# Designing a minibinder for a C-GCAxxG-C-C family protein

The target is a C-GCAxxG-C-C family protein.

Target sequence: MDNISKAVELFERRFVCSQAVLAAFAEQFGITEKQALQIGACFGGGMSKGEVCGACTGALMVLGLKYGQFDENDIDSRTRGHEIAVLFLEEFKKRKGSYICRDLLGCDLGNEEGKKFARANGLFGKICPNMVRAAAEIVSEILENDD

Starting binder sequence: QEISKLSAPELVKKAREFMKKKKYGPLVVVLETIQERLKKGEDSKELKEAKEEVKRFMRKNKGGYFFKEFLEQ

Backbone model:
């Protein structure tokens, strides 16, 4: 199963978007699926505030595993990490119109009225798989170009 | 408020509110609701007209374009 299909499957198994995207790519970067699911757990619903889409935060965590600075003296990797994050977010915005959860859903998960509206109308099931797929596709493209 | 339970006039009113506010997620739900009712045989001119109005709005607006896979039912 490719990483894109795995991300969508994990989301359909009721994990949040950020868990799904991070865990779908995690093992090739030396973290377990369980660790990836736990790390990604708090980024759903736009960090519970309708902010950055969980599919995007999950993708950024994947890209951090590949490109993120881990050596305090490696300024080039800091710059590259910033550039890769901007590249991802601009491409996601180009494909989906925004990387902000409340824009993508059309309601604000940062309040109870928005949460109730999203649940009552099945917005997570109708909208978010498309976001998860797009995020995983862009990550795969970025990783593929590096090879 | 659950969109799938709105009356036909209420559904049309909500569709227009969501188009004005550019709330594309809820518009997908409206469109699916309308399509399902028409498929089940509800003979409503206002629903047929609203369906085409919503589809046209989503195709013409950049934010709506990104949900176009939901327009092909």

All structures and outcomes here are computed predictions, with no affinity measurements behind them.

## Histidine in place of Val29

What happens when histidine replaces Val29 in the binder's helix 2?

The predicted effect is negative, so the starting design remains the current lead. Val29 rests against the target's Asn121 and Lys126, whereas the mutant cannot be placed reliably. A bulkier, polar ring may fit poorly where a compact hydrophobic group sat.

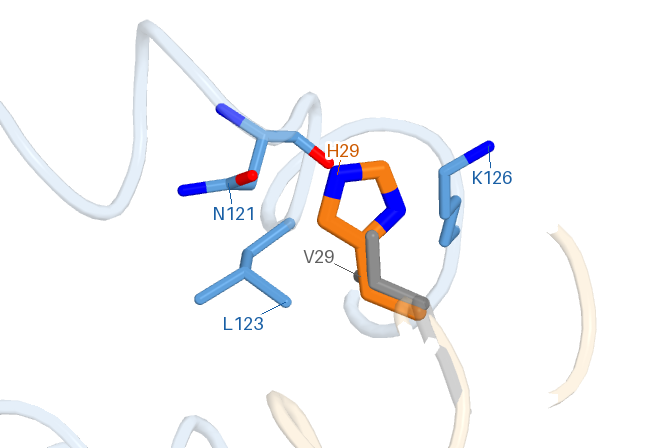
Histidine in place of Val29, overlaid on the earlier pose near Asn121, Leu123 and Lys126, with the old side chain gray, the new one orange and target residues blue. Dashes in these pictures mark polar contacts in a single prediction; a bond that most other predictions lack is treated as absent in the text.

## Alanine in place of Pro26, lysine in place of Gly63, proline in place of Glu69

How does the binder fare with these mutations in helix 2, a loop and helix 4?

The combination is predicted to be harmful and is dropped. In the current lead, Pro26 touches the target's Gly106 and Phe117, Glu69 hydrogen-bonds to its Asn130, and Gly63 has no lasting contact. The mutant's position is uncertain. Proline could disturb helix 4, but no single mutation can be blamed.

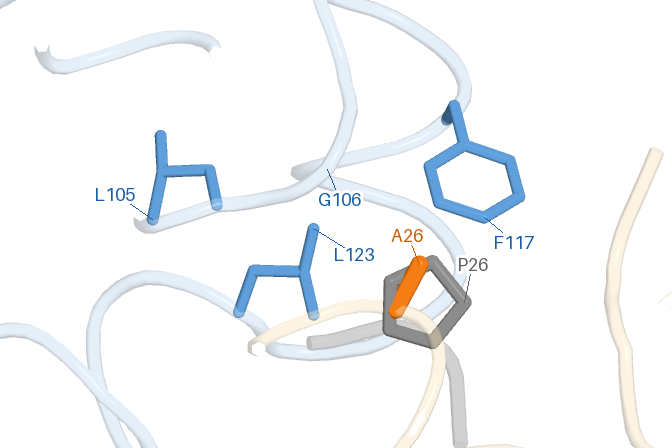
Alanine in place of Pro26, beside the target's Leu105, Gly106 and Phe117.

## Threonine in place of Ile3, arginine in place of Lys23, lysine in place of Glu69

What follows from changing these binder loop residues while reversing a charge in helix 4?

The predicted effect is negative, and the current lead stands. Ile3 normally nestles against the target's Phe117 and Asn121, Lys23 against Gly106, and Glu69 bonds to Asn130. No dependable binding mode emerges for the mutant. Threonine's smaller hydrophobic surface or the charge reversal might contribute.

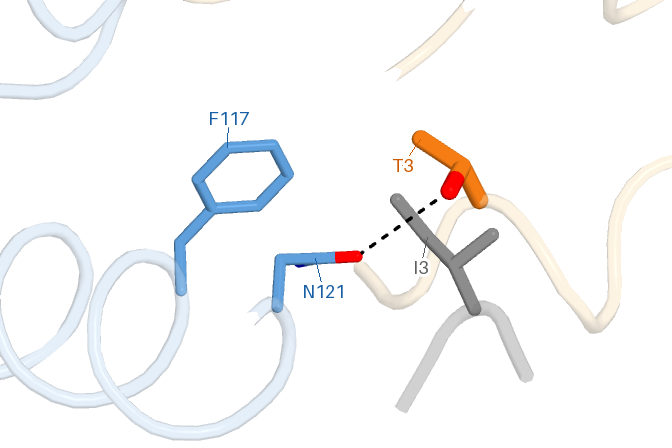
Threonine in place of Ile3, beside the target's Phe117 and Asn121.

## Glutamate in place of Gly25, alanine in place of Val29, proline in place of Glu69

How do these mutations in the binder's helices 2 and 4 turn out?

Together they are predicted to be harmful and are discarded, with no clear pose. Gly25 grazes the target's Leu104, Leu105, Leu123 and Ile127, an unwelcoming setting for a charge. Alanine trims the side chain facing Asn121 and Lys126, and proline cannot make Glu69's bond to Asn130. Any of these could matter.

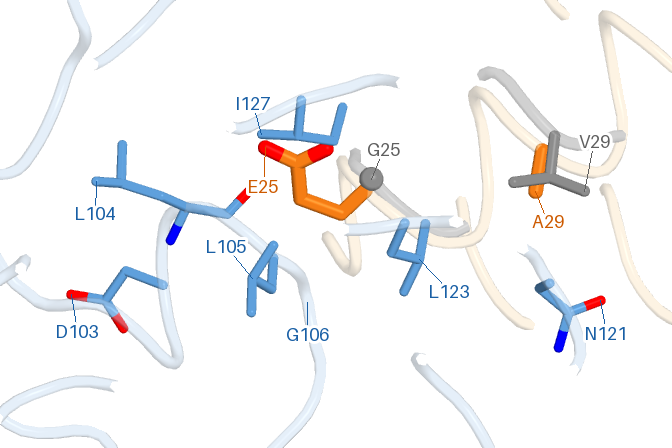
Glutamate in place of Gly25 and alanine in place of Val29, overlaid on the earlier pose near Leu104, Leu105, Asn121, Leu123 and Ile127.

## Proline in place of Val28, leucine in place of Phe66 and of Phe70

What does the binder do with a proline in helix 2 and leucines in and just before helix 4?

The predicted effect is negative, so none is kept. Phe66 lies against the target's Lys96 and Gly97, and Phe70 against Lys126, while Val28 makes no consistent contact. The mutant has no reliable placement, perhaps through lost aromatic surface, a distorted helix 2, or both.

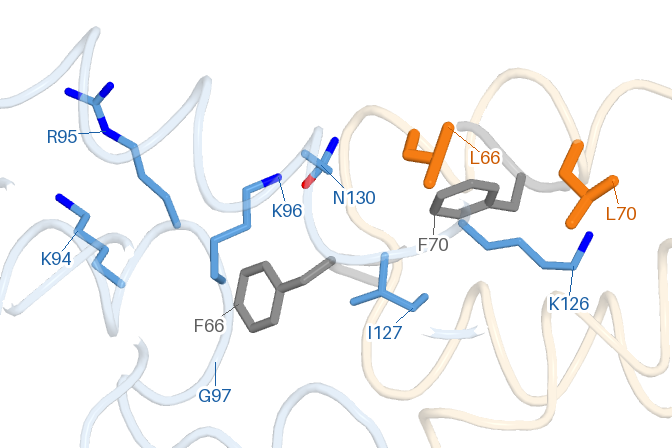
Leucine in place of Phe66 and Phe70, overlaid on the earlier pose near Lys96, Gly97, Lys126 and Ile127.

## Glutamine in place of Glu32

What comes of neutralizing this acid in the binder's helix 2?

The mutation is predicted to be harmful and is rejected. Glu32 leans on the target's Lys126 and forms a salt bridge with it, while the mutant's pose is unresolved. Glutamine has nearly the same shape, which suggests that the charge matters.

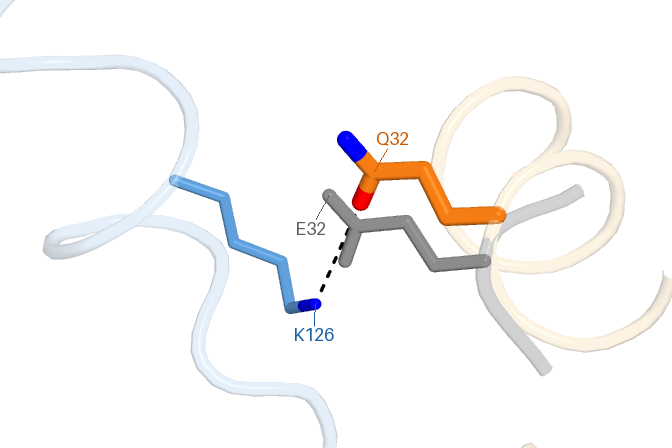
Glutamine in place of Glu32, beside the target's Lys126.

## Leucine in place of Ile3

How does the binder's N-terminal loop respond to isoleucine's isomer?

The swap is predicted to be harmless but no improvement, so Ile3 stays. Leucine preserves both the packing against the target's Phe117 and Asn121 and the backbone hydrogen bond to Asn121. Hydrophobic bulk seems to count for more than branching here.

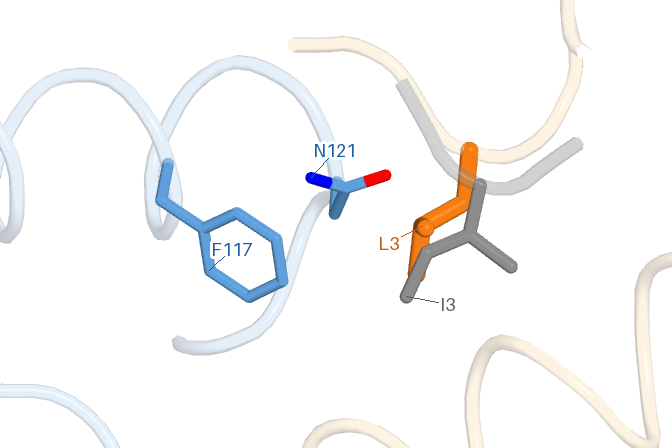
Leucine in place of Ile3, beside the target's Phe117 and Asn121.

## Tyrosine in place of Phe18, leucine in place of Tyr24, aspartate in place of Tyr65

What results from exchanging these aromatic residues in the binder's helix 1, helix 2 and a loop?

The predicted effect is positive, and this mutant becomes the current lead. Asp65 makes a backbone-to-backbone hydrogen bond with the target's Arg95, where Tyr65 had no lasting contact. Tyr18 only brushes Phe117, against which Phe18 packed, and position 24 remains unengaged.

Elsewhere, the binder's Gly63 bonds to the backbone of Gly97, its Val28 meets Ile127, and its Phe66 trades Gly97 for Leu104. An acid may suit the target's basic Lys94–Lys96 stretch, but the credit cannot be divided among the mutations.

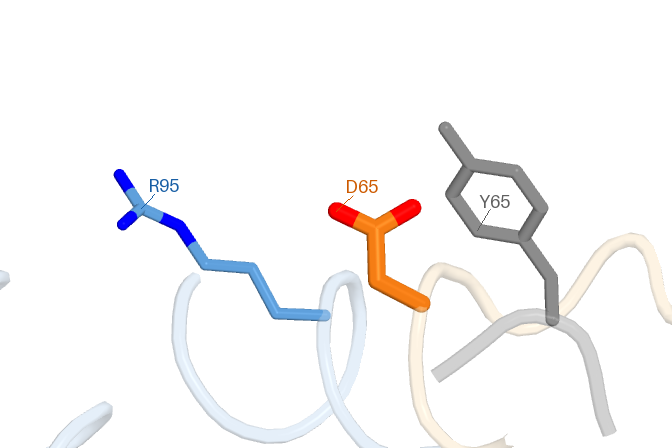
Aspartate in place of Tyr65 near the target's Arg95, with the old binder overlaid on the new pose.

## Arginine in place of Glu32

What if this position in the binder's helix 2 carries a positive charge?

The predicted effect is strongly negative, and Glu32 is retained. It forms a salt bridge with the target's Lys126, whereas the mutant finds no convincing pose. Arginine probably repels that lysine; with the glutamine result, this points to a need for an acid.

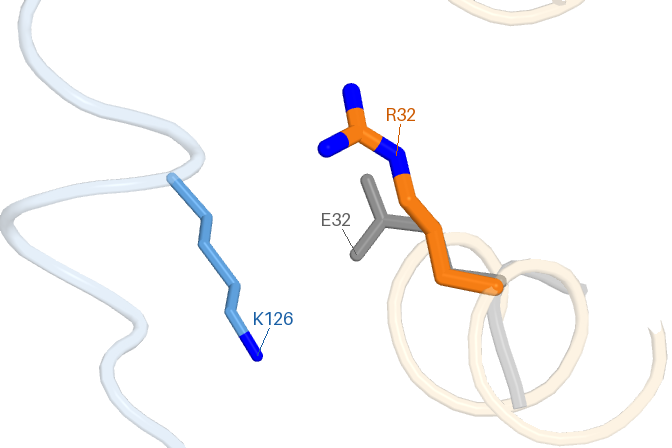
Arginine in place of Glu32, beside the target's Lys126.

## Phenylalanine in place of Gly64

How does the binder's loop before helix 4 take an aromatic ring?

This mutation is predicted to be harmful and is set aside. Gly64 skims the target's Lys94 and Arg95; phenylalanine merely skims Lys96. The binder's Phe66 moves from Leu104 to Asn130, Asp65 loses its backbone bond to Arg95, and Phe70 leaves Ile127. The loop may depend on glycine's flexibility.

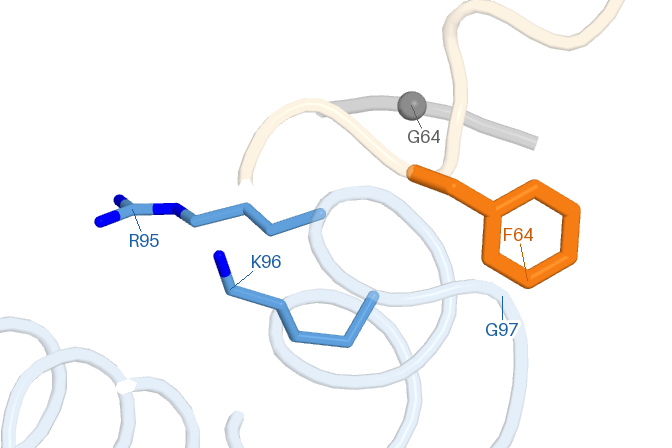
Phenylalanine in place of Gly64 near Arg95, Lys96 and Gly97, with the old binder overlaid on the new pose.

## Tyrosine in place of Phe70

What does adding a hydroxyl to this ring in the binder's helix 4 do?

It is predicted to be helpful, and Tyr70 joins the current lead. Phe70 packed against the target's Lys126 and Ile127. Tyrosine gives up the Ile127 contact but stays on Lys126, hydrogen-bonding to that residue's backbone and to Asn130. The hydroxyl apparently finds polar partners that phenylalanine could not use.

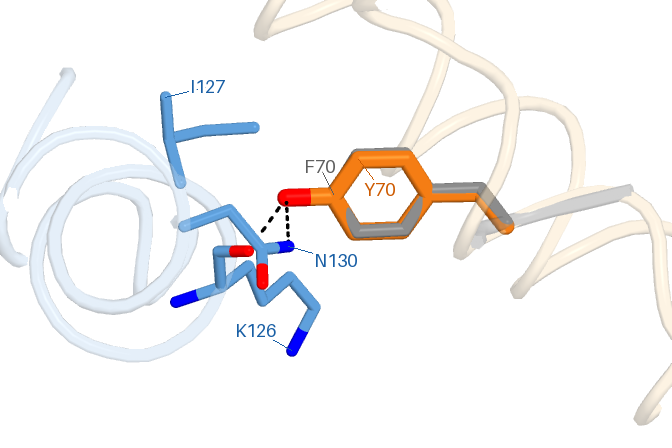
Tyrosine in place of Phe70, beside the target's Lys126, Ile127 and Asn130.

## Glycine in place of Pro26

How does the binder fare without a side chain here, early in helix 2?

The predicted effect is negative, so the current lead is unchanged. Glycine gains a backbone bond with the target's Leu105 but forfeits proline's packing on Gly106 and Phe117. The binder's Leu24 also bonds to the backbone of Asp103, Asp65 pairs with Lys96, and Glu69 bonds to Asn130. Lost packing and a floppier helix may outweigh these gains.

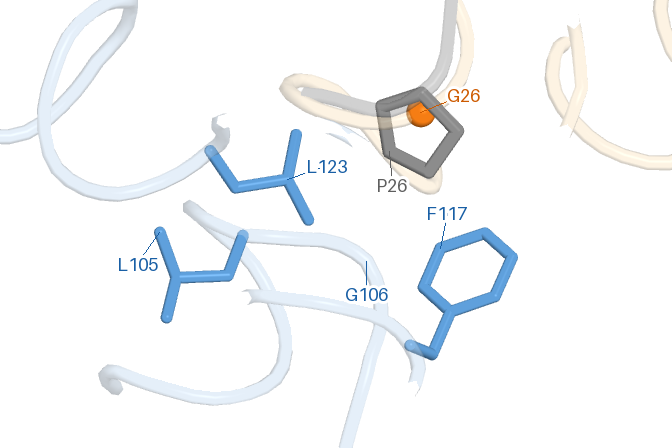
Glycine in place of Pro26, beside the target's Leu105, Gly106 and Phe117.

## Lysine in place of Gly63

What does this binder loop mutation do by itself?

The predicted effect is neutral, and it is not adopted. Gly63 lightly touches the target's Arg95, Lys96 and Gly97, and lysine is similarly peripheral, near Lys94 and Arg95. The binder's Asp65 gains a salt bridge with Lys96, without evident benefit. Lysine thus seems an unlikely cause of the earlier combination's setback.

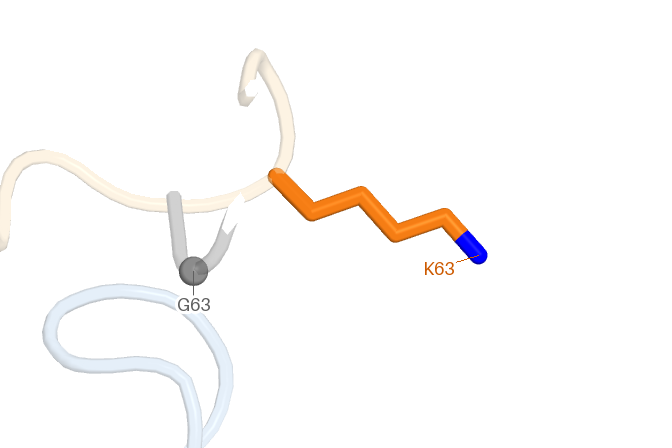
Lysine in place of Gly63, with the old binder overlaid on the new pose and no target residue close enough to draw.

## Histidine in place of Tyr18

What happens with a smaller, more polar ring in the binder's helix 1?

The mutation is predicted to be very harmful, and Tyr18 stays. The mutant cannot be positioned with confidence, although tyrosine only grazes the target's Phe117. So light a contact does not explain the loss; the larger ring might support the binder's own fold.

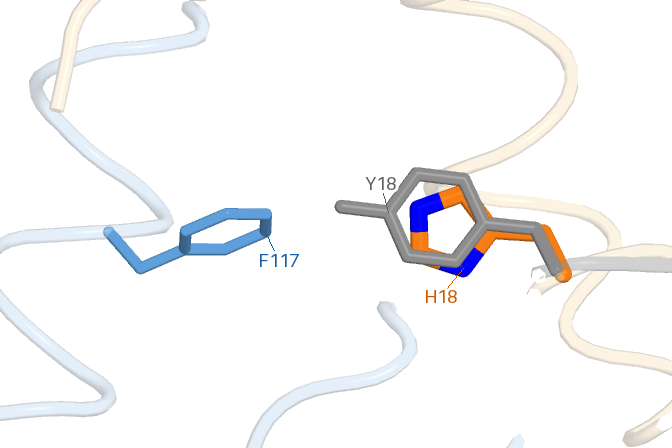
Histidine in place of Tyr18, overlaid on the earlier pose near the target's Phe117.

## Arginine in place of Pro26 and of Glu69, lysine in place of Tyr70

How do these basic residues in the binder's helices 2 and 4 perform?

Their predicted effect is strongly negative, leaving no credible pose, and they are dropped. In the current lead, Pro26 packs against the target's Gly106 and Phe117, Glu69 pairs with Lys96 and touches Asn130, and Tyr70 bonds to Lys126 and Asn130. Crowding at position 26 and repulsion from the target's lysines are plausible but inseparable causes.

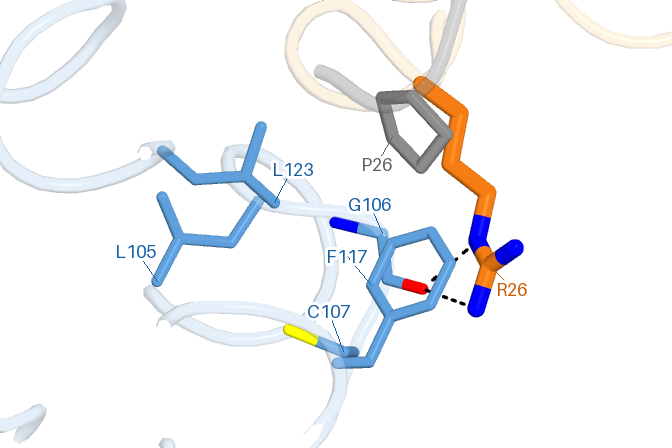
Arginine in place of Pro26, beside the target's Leu105, Gly106, Phe117 and Leu123.

## Aspartate in place of Gly25

What follows when an acid alone is introduced near the start of the binder's helix 2?

It is predicted to be severely harmful, so glycine remains. Gly25 sits just off the target's Leu104, Leu105, Leu123 and Ile127, and the mutant's placement is uncertain. Aspartate likely forces bulk and charge into a tight hydrophobic spot, as glutamate may have done earlier.

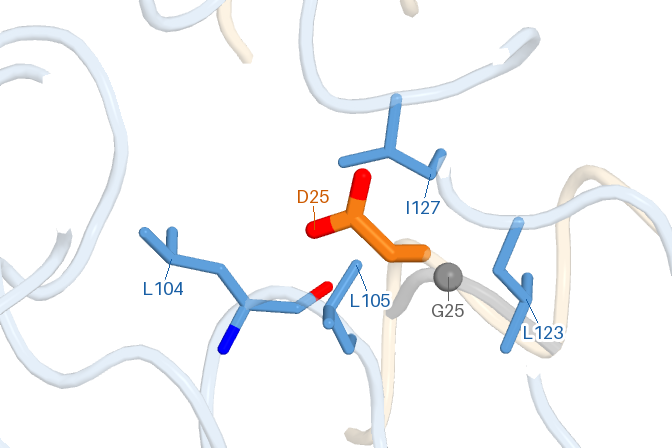
Aspartate in place of Gly25, overlaid on the earlier pose near Leu104, Leu105, Leu123 and Ile127.

## Alanine in place of Pro26

What does this mutation in the binder's helix 2 do on its own?

The predicted effect is positive, making this mutant the current lead. Alanine loses proline's contact with the target's Gly106 but keeps Phe117 and adds a backbone bond with Leu105. The binder's Gly25 also bonds to the backbone of Leu105, and its Leu24 bonds to that of Asp103 and packs against Leu104, while Val28 leaves Ile127.

Unlike proline, alanine has a backbone NH to donate; unlike glycine, it offers a methyl group and favors a helix. That pairing probably explains the gain. Its earlier setback may reflect the accompanying proline at 69 or the different background.

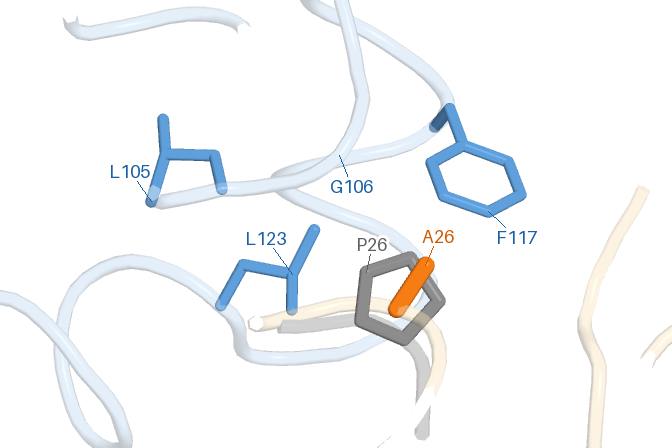
Alanine in place of Pro26, beside the target's Leu105, Gly106, Phe117 and Leu123.

## Asparagine in place of Lys22

What comes of a shorter, uncharged residue in the binder's loop before helix 2?

It is predicted to be harmless, with no real gain, and Lys22 stays. Lysine brushes the target's Asp103, and asparagine brushes both Asp103 and Gly97, while the binder's Tyr70 picks up packing against Lys126. Position 22 appears peripheral.

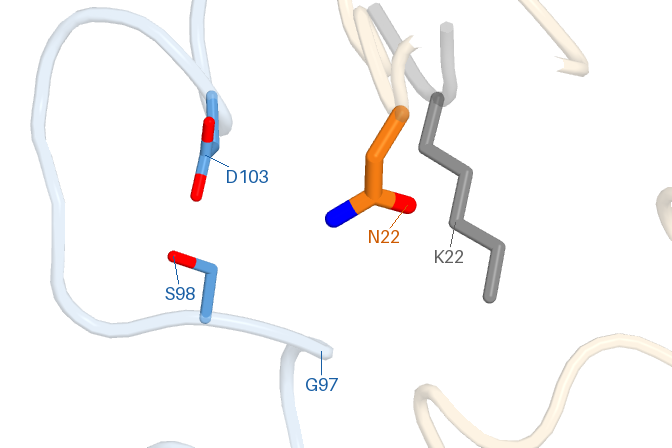
Asparagine in place of Lys22, near the target's Gly97, Ser98 and Asp103.

## Asparagine in place of Gln35

What does shortening this amide in the binder's helix 2 do?

The predicted effect is strongly negative, and the current lead holds. Neither residue keeps in touch with the target, though the binder's Asp65 loses its salt bridge with Lys96. The contacts hardly account for so large a drop; asparagine's poorer fit to helices may contribute.

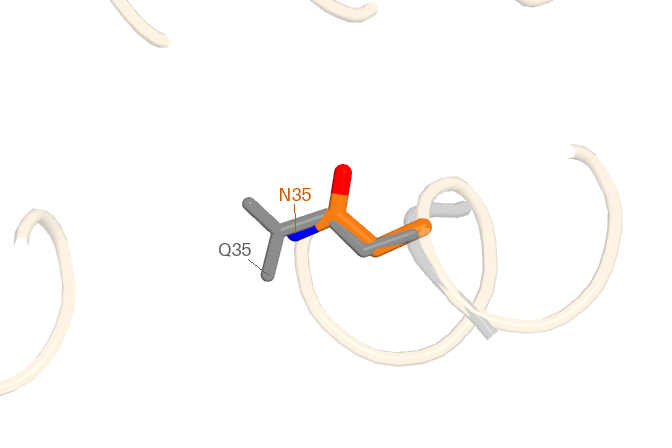
Asparagine in place of Gln35, with no target residue close enough to draw.

## What the target wants from a binder

The best design carries Tyr18, Leu24, Ala26, Asp65 and Tyr70. It is predicted to bind far better than the start, with a confidently modelled interface.

Final binder sequence: QEISKLSAPELVKKAREYMKKKKLGALVVVLETIQERLKKGEDSKELKEAKEEVKRFMRKNKGGDFFKEYLEQ

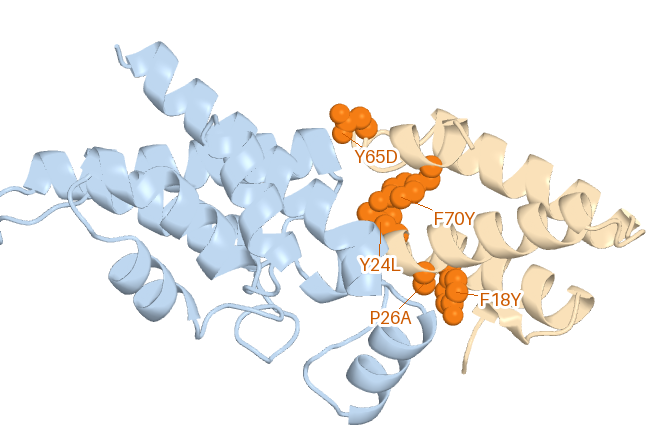
The final complex, with the target pale blue, the binder pale orange and side chains that differ from the start as orange spheres.

The predictions favor backbone pairing in two places: binder residues 24–26 with the target's Asp103–Leu105, and binder residues 63–65 with its Lys94–Gly97. Glycine suits binder positions 25 and 64, and alanine suits 26, where it also reaches the target's Phe117.

Around these, the models favor hydrophobic binder side chains: isoleucine or leucine at 3 against Phe117 and Asn121, and compact valine at 29 against Asn121 and Lys126. The binder's Phe66, never changed alone, lies against Lys96, Leu104, Ile127 and Met131.

The target's lysines appear to welcome acids, with the binder's Glu32 pairing with Lys126 and its Asp65 with Lys96. The binder's Glu69 and Tyr70 hydrogen-bond to Asn130, and the tyrosine also reaches the backbone of Lys126.

The predictions argue against an acid at binder position 25, loss of the acid at 32, glycine at 26, phenylalanine at 64, histidine at 18 or 29, and asparagine at 35. Prolines within helices and basic residues at 69 or 70 also look unfavorable, though they appear only in combinations.